Side-chain substitutions in a minibinder against gamma S crystallin

The target is gamma S crystallin, an eye lens protein of jawed vertebrates, and the binder is a 63-residue miniprotein.

Target sequence: MATGMCWRTRNLLAFLPLLVFQVTFYEDKNFLGRSYECDGDCPDFHTYLSRCNSIRVDGGAWVAYERPSFSGNMYVLTHGEYPDCQHWMGLNDRLGSCKAIQIPSGGRGHIQVFEKGDFGGQMFETTEDCPSVMEEWHMREVHACRVLEGVWVFYEHPNYRGRQYLLPKGEYRKPVEWGAASPAVQSFRSITQ

Starting binder sequence: QKEEKIEKQYKKVLKLKEEFLKLKEEGKKGVKDPEEAKKRRKKVKKIAKKAKKAIYKYVKLEQ

The two are predicted to dock like this:
Amino acid sequence: MATGMCWRTRNLLAFLPLLVFQVTFYEDKNFLGRSYECDGDCPDFHTYLSRCNSIRVDGGAWVAYERPSFSGNMYVLTHGEYPDCQHWMGLNDRLGSCKAIQIPSGGRGHIQVFEKGDFGGQMFETTEDCPSVMEEWHMREVHACRVLEGVWVFYEHPNYRGRQYLLPKGEYRKPVEWGAASPAVQSFRSITQ
Amino acid sequence: QKEEKIEKQYKKVLKLKEEFLKLKEEGKKGVKDPEEAKKRRKKVKKIAKKAKKAIYKYVKLEQ
Repeated sequence: MATGMCWRTRNLLAFLPLLVFQVTFYEDKNFLGRSYECDGDCPDFHTYLSRCNSIRVDGGAWVAYERPSFSGNMYVLTHGEYPDCQHWMGLNDRLGSCKAIQIPSGGRGHIQVFEKGDFGGQMFETTEDCPSVMEEWHMREVHACRVLEGVWVFYEHPNYRGRQYLLPKGEYRKPVEWGAASPAVQSFRSITQ
Repeated sequence: QKEEKIEKQYKKVLKLKEEFLKLKEEGKKGVKDPEEAKKRRKKVKKIAKKAKKAIYKYVKLEQ
């Protein structure tokens, strides 16, 4: 953008990304049934939907939670279609709240994972997605981590399967700090775009 | 003359923006009927496309 651009032009250009659906939740599979459109954090879906069996994400990235008030299992949703709950790896049709994920513009993600709590033991560092912690680094568990850049998702099983945990930039000295009851982390990846 | 075209285009953009935002607000109340949801999705996408084109035209006129 050239310097000196008028405020009308700046405001309208800033509005362009908002000319899209953000996330839509549907009661039935395959985008059927009652729908609820959302463009920000929603602490309680139950005023709008009793269940959720499909989702469309047209813009942004989101975390959907099993219960209201951002509690219970969490499911990371990126651009795309989720025609049933297996597509977000949900166990059932219960979703009660959601938040928008703030993804920093530009740059690659950067994360350090640690064998032991409080940043102890062996440390491994990467800017790339890790489809198998055991295959890549011969670790069965992750007990601490530092997210230096980007937003990352930890998965319980290899190939981005199982329980999911969102990790914005920050330090996590033990699994409970990213919401996990267990140090079982076998894959992880950054959220891009 | 040019300033009249710019102002006219700006008003068109604002009208489309307001129409888009009004439709988005209605969707936050939920949509029970799947056929209504399909029609609504098409309508919102159409208005968004028109608004996007109008914004780019405005930006070009301001140059």

The starting design consists of two helices joined by a loop. Binder residues including Tyr10, Phe20, Ala48 and Ile55 rest against a hydrophobic, helical stretch of the target bearing Leu12, Phe15, Leu16 and Leu19. Around the loop, binder Lys28, Arg40 and Arg41 form salt bridges with target Asp39, Glu37 and Asp58, respectively, while binder Gly27 and Val31 make backbone hydrogen bonds to a target strand.

All structures and binding effects here are computed, not measured, and may be mistaken. Each variant is built on and compared with the baseline, the best design up to that point. Substitutions are always in the binder.

1. The Arg41→Ala variant is set against the baseline, and its predicted binding is far inferior. In the second helix, Arg41 bridges to target Asp58 and packs on target Phe21, although it also lies near the positive Arg56. Alanine only grazes Asp58, and binder Val44 loses contact with Phe21 as well. The long, charged side chain appears to be worth the nearby repulsion.

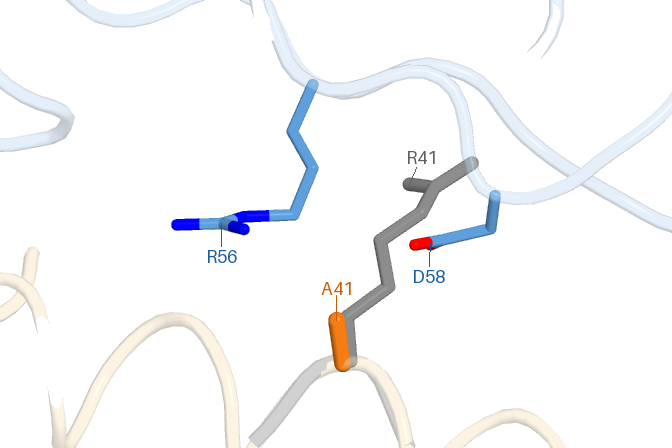
Arg41→Ala near target Arg56 and Asp58, with the old binder overlaid on the new pose, the old side chain gray, the new one orange and target residues blue. Dashes in these pictures mark polar contacts in a single prediction; the text goes by what most predictions agree on, which may be fewer bonds.

2. Model output for Arg40→Asn: impaired binding. Arg40, also in the second helix, pairs with target Glu37, whereas the shorter, neutral asparagine finds no lasting partner. Binder Arg41 and Val44 also come away from target Phe21. The missing charge pair is a likely cause.

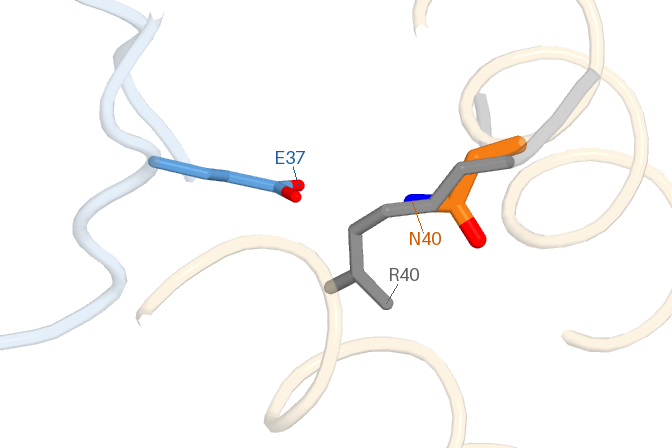
Arg40→Asn beside target Glu37.

3. With Lys28→Thr, modelled binding suffers greatly. Lys28, late in the first helix, forms a salt bridge with target Asp39, and threonine has neither the reach nor the charge to replace it. The pose shifts, and binder Val31 loses its backbone hydrogen bond to target Ser35, suggesting that the bridge helps hold this end in place.

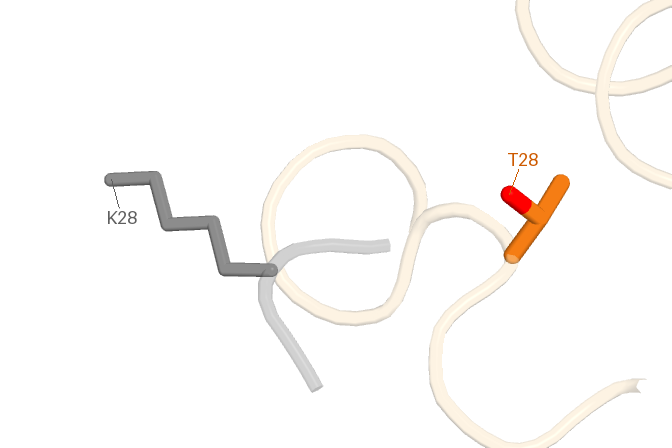
Lys28→Thr, with the old binder overlaid on the new pose and no target residue near enough to draw.

4. What Lys28→Arg produces is essentially unaltered predicted binding. Arginine preserves the salt bridge to target Asp39. Taken with the threonine result, this suggests that the position needs a long, positive side chain and that either kind will serve. The baseline keeps lysine.

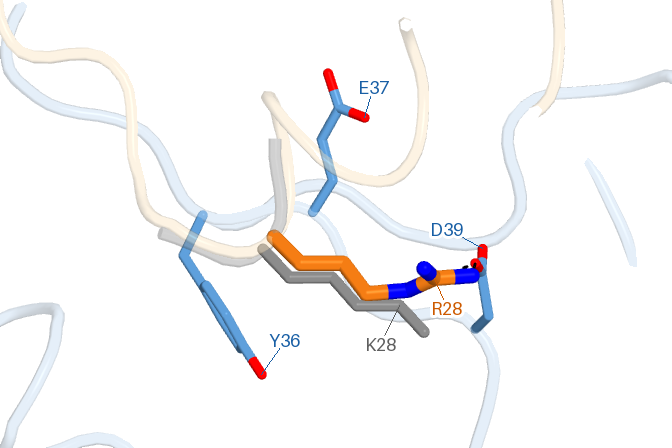
Lys28→Arg with target Tyr36, Glu37 and Asp39.

5. Tyr58→Gln, near the end of the second helix, has a neutral influence on computed binding. Tyrosine packs against target Arg8 and Leu12, while glutamine keeps only Leu12, so the ring seems dispensable. Binder Arg41 and Val44 leave target Phe21 here too, which hints that the lost salt bridge was what mattered in variant 2.

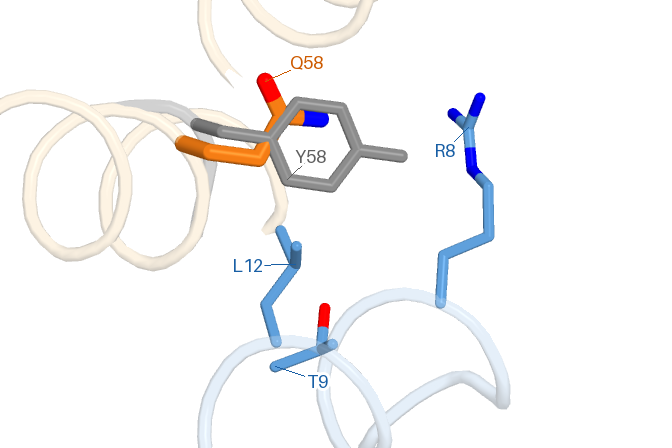
Tyr58→Gln with target Arg8, Thr9 and Leu12.

6. Set against the baseline, the Val44→Arg variant has superior predicted binding. Valine in the second helix packs on target Phe21. Arginine gives that up, lies against target Gln22 and forms a salt bridge with Asp58, already the partner of binder Arg41. A further positive charge plausibly suits this acidic patch better than a small hydrophobic group. Arg44 is carried forward in the new baseline.

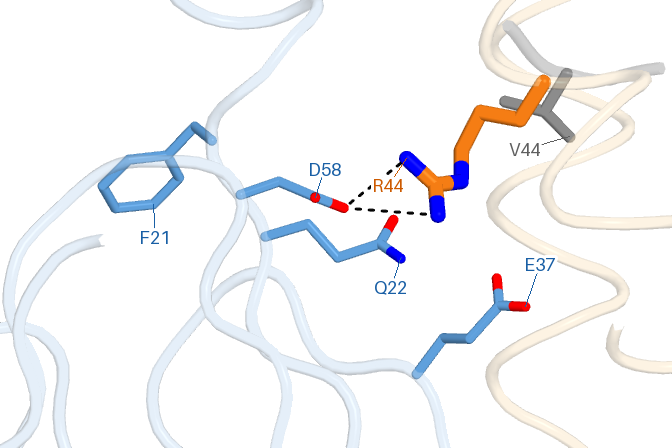
Val44→Arg among target Phe21, Gln22, Glu37 and Asp58.

7. The model's output for Val31→Ala is impaired binding. This loop residue keeps its backbone hydrogen bond to target Ser35, so its direct contact does not explain the decline. Nearby, target Glu37 exchanges binder Arg40 for Arg44 as its partner. Valine's branched side chain may help shape the loop, though that is conjecture.

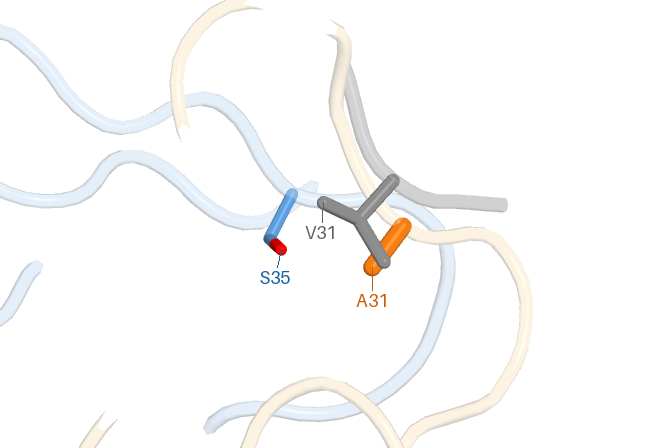
Val31→Ala beside target Ser35.

8. As for Lys24→Arg, predicted binding is practically unaffected. In the first helix, lysine packs on target Asp39 and forms a salt bridge with it. Arginine retains the packing but trades the bridge for hydrogen bonds to the backbone of target Leu18 and Phe21. The gains and losses appear to cancel, and lysine stays.

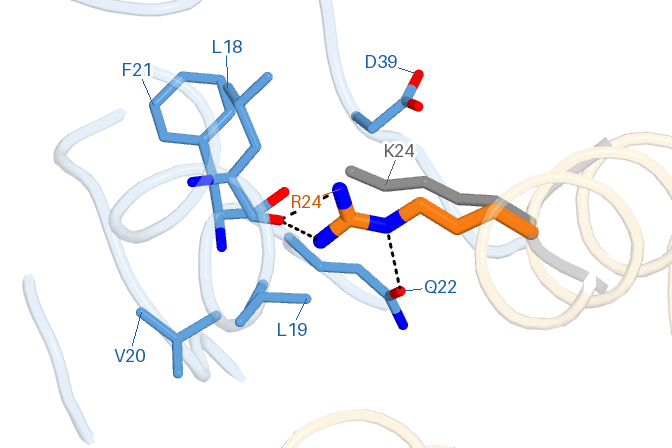
Lys24→Arg with target Leu18, Leu19, Val20, Phe21, Gln22 and Asp39.

9. Lys29→Gln produces about the same modelled binding. Both side chains, at the end of the first helix, merely brush target Tyr48. With no acidic partner engaged, this lysine's charge probably contributes little.

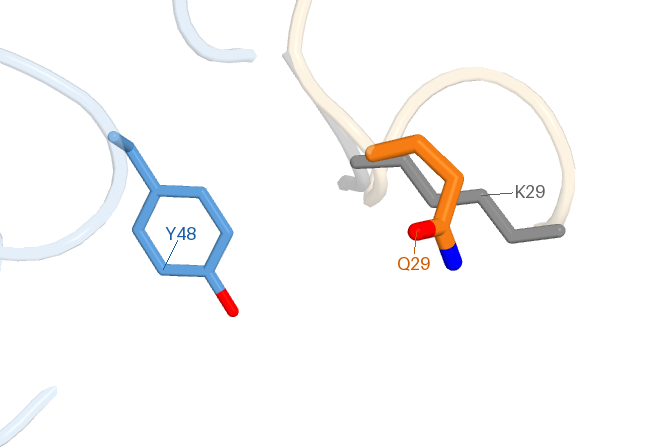
Lys29→Gln near target Tyr48.

10. Gly27→His, in the first helix, strongly disfavors binding in the prediction. Glycine makes a backbone hydrogen bond with target Glu37, while histidine holds no stable contact. Binder Arg40 also loses its bridge to Glu37, and binder Phe20 leaves target Phe15. Having no side chain probably lets glycine approach the strand more closely, or bend more freely, than histidine can.

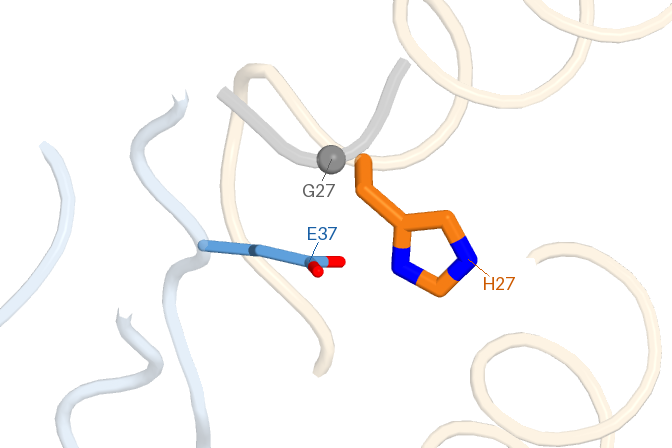
Gly27→His beside target Glu37.

11. The Pro34→Ser variant is compared with the baseline, and its computed binding is superior. At the start of the second helix, proline simply packs against target Gly33. Serine packs on target Leu32 and makes a backbone hydrogen bond with Gly33. Proline lacks an amide hydrogen, so restoring that donor is a plausible source of the gain. Binder Lys32 also moves away from the like charge of target Arg34. Ser34 joins Arg44 in the baseline.

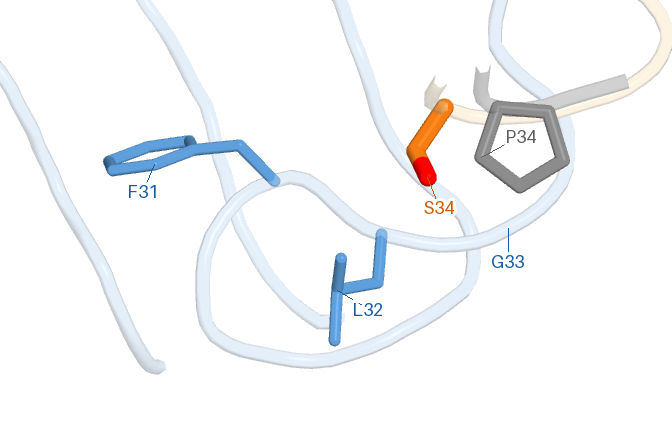
Pro34→Ser with target Phe31, Leu32 and Gly33.

12. Model output for Val13→Ile: no appreciable change in binding. Either residue packs from the first helix onto target Leu12. The extra carbon finds no new partner, and binder Val59 loses contact with target Thr9. Valine is retained.

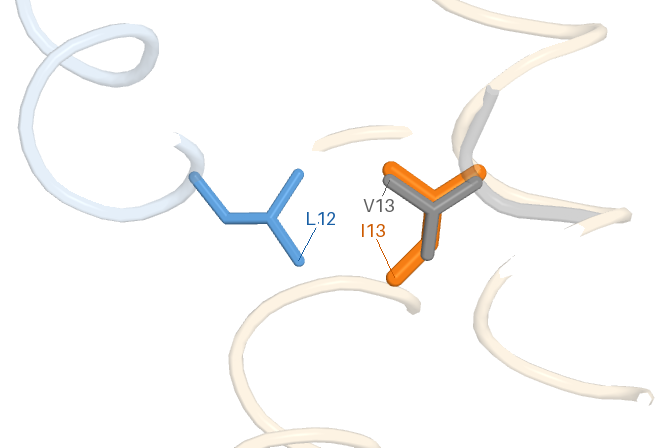
Val13→Ile against target Leu12.

13. With Ala51→Thr, binding is predicted to be largely unaffected. Threonine in the second helix rests on target Leu19 just as alanine does, and its hydroxyl gains no hydrogen bond to the target. The site seems to tolerate a little more bulk without rewarding it, so alanine stays.

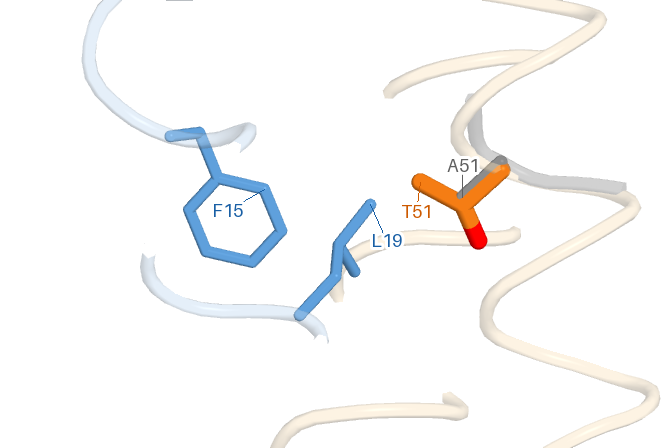
Ala51→Thr with target Phe15 and Leu19.

14. Lys29→Gln, now on the baseline containing Ser34, again gives essentially unaltered predicted binding. Lysine and glutamine each still only skim target Tyr48, consistent with a peripheral position. Lysine remains.

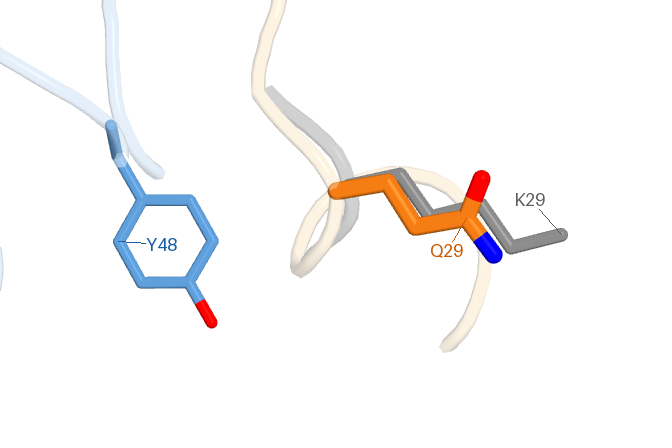
Lys29→Gln near target Tyr48, in the binder containing Ser34.

15. Ala48→Arg, in the second helix, strongly disfavors modelled binding. Alanine packs on target Leu19. Arginine instead hydrogen bonds to the Leu19 backbone and to target Gln22, and forms a salt bridge with target Asp39. Meanwhile, binder Lys28 loses its own bridge to Asp39, and binder Lys24 its hydrogen bond to the target Phe21 backbone. The new side chain seems to crowd an occupied site, displacing interactions worth more than those it adds.

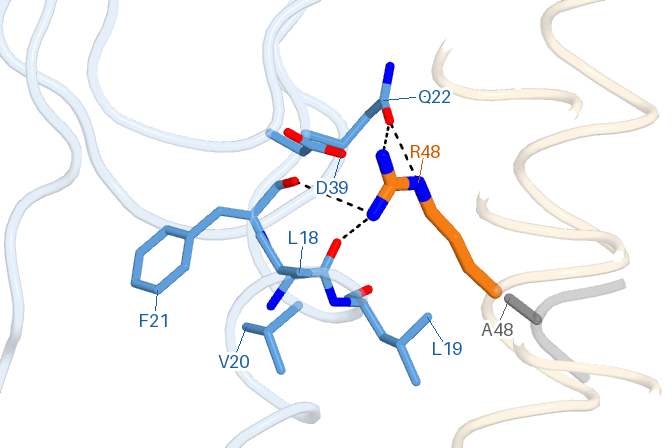
Ala48→Arg among target Leu18, Leu19, Val20, Phe21, Gln22 and Asp39.

The best design overall is variant 11, which carries Val44→Arg and Pro34→Ser. It is predicted to bind far better than the starting design, and its interface is modelled with confidence.

Final binder sequence: QKEEKIEKQYKKVLKLKEEFLKLKEEGKKGVKDSEEAKKRRKKRKKIAKKAKKAIYKYVKLEQ

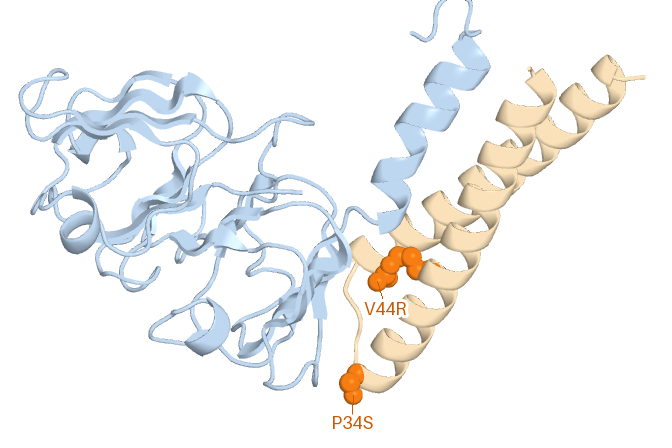
The final complex, with the target pale blue, the binder pale orange and the side chains that differ from the start shown as orange spheres.

Against this target, the predictions favor long, positive side chains facing the acidic residues: lysine or arginine at binder position 28 for target Asp39, and arginines at 40, 41 and 44 for target Glu37 and Asp58. Position 24 accepts lysine or arginine. Around the loop, they favor glycine at 27, valine over alanine at 31, and serine over proline at 34, where the backbone can bond to target Gly33.

Binder Tyr10, Phe20, Leu21, Ile55, Tyr56 and Val59 cover the target's hydrophobic helical stretch, although none of them was varied. The modest changes tried at 13, 29, 51 and 58 make little predicted difference. The changes to avoid are short, neutral replacements at 28, 40 or 41, bulk at 27, and a large, charged residue at 48, where a small side chain against target Leu19 is preferred. Added positive charge appears to help where it supports the existing salt bridges and to hurt where it displaces one.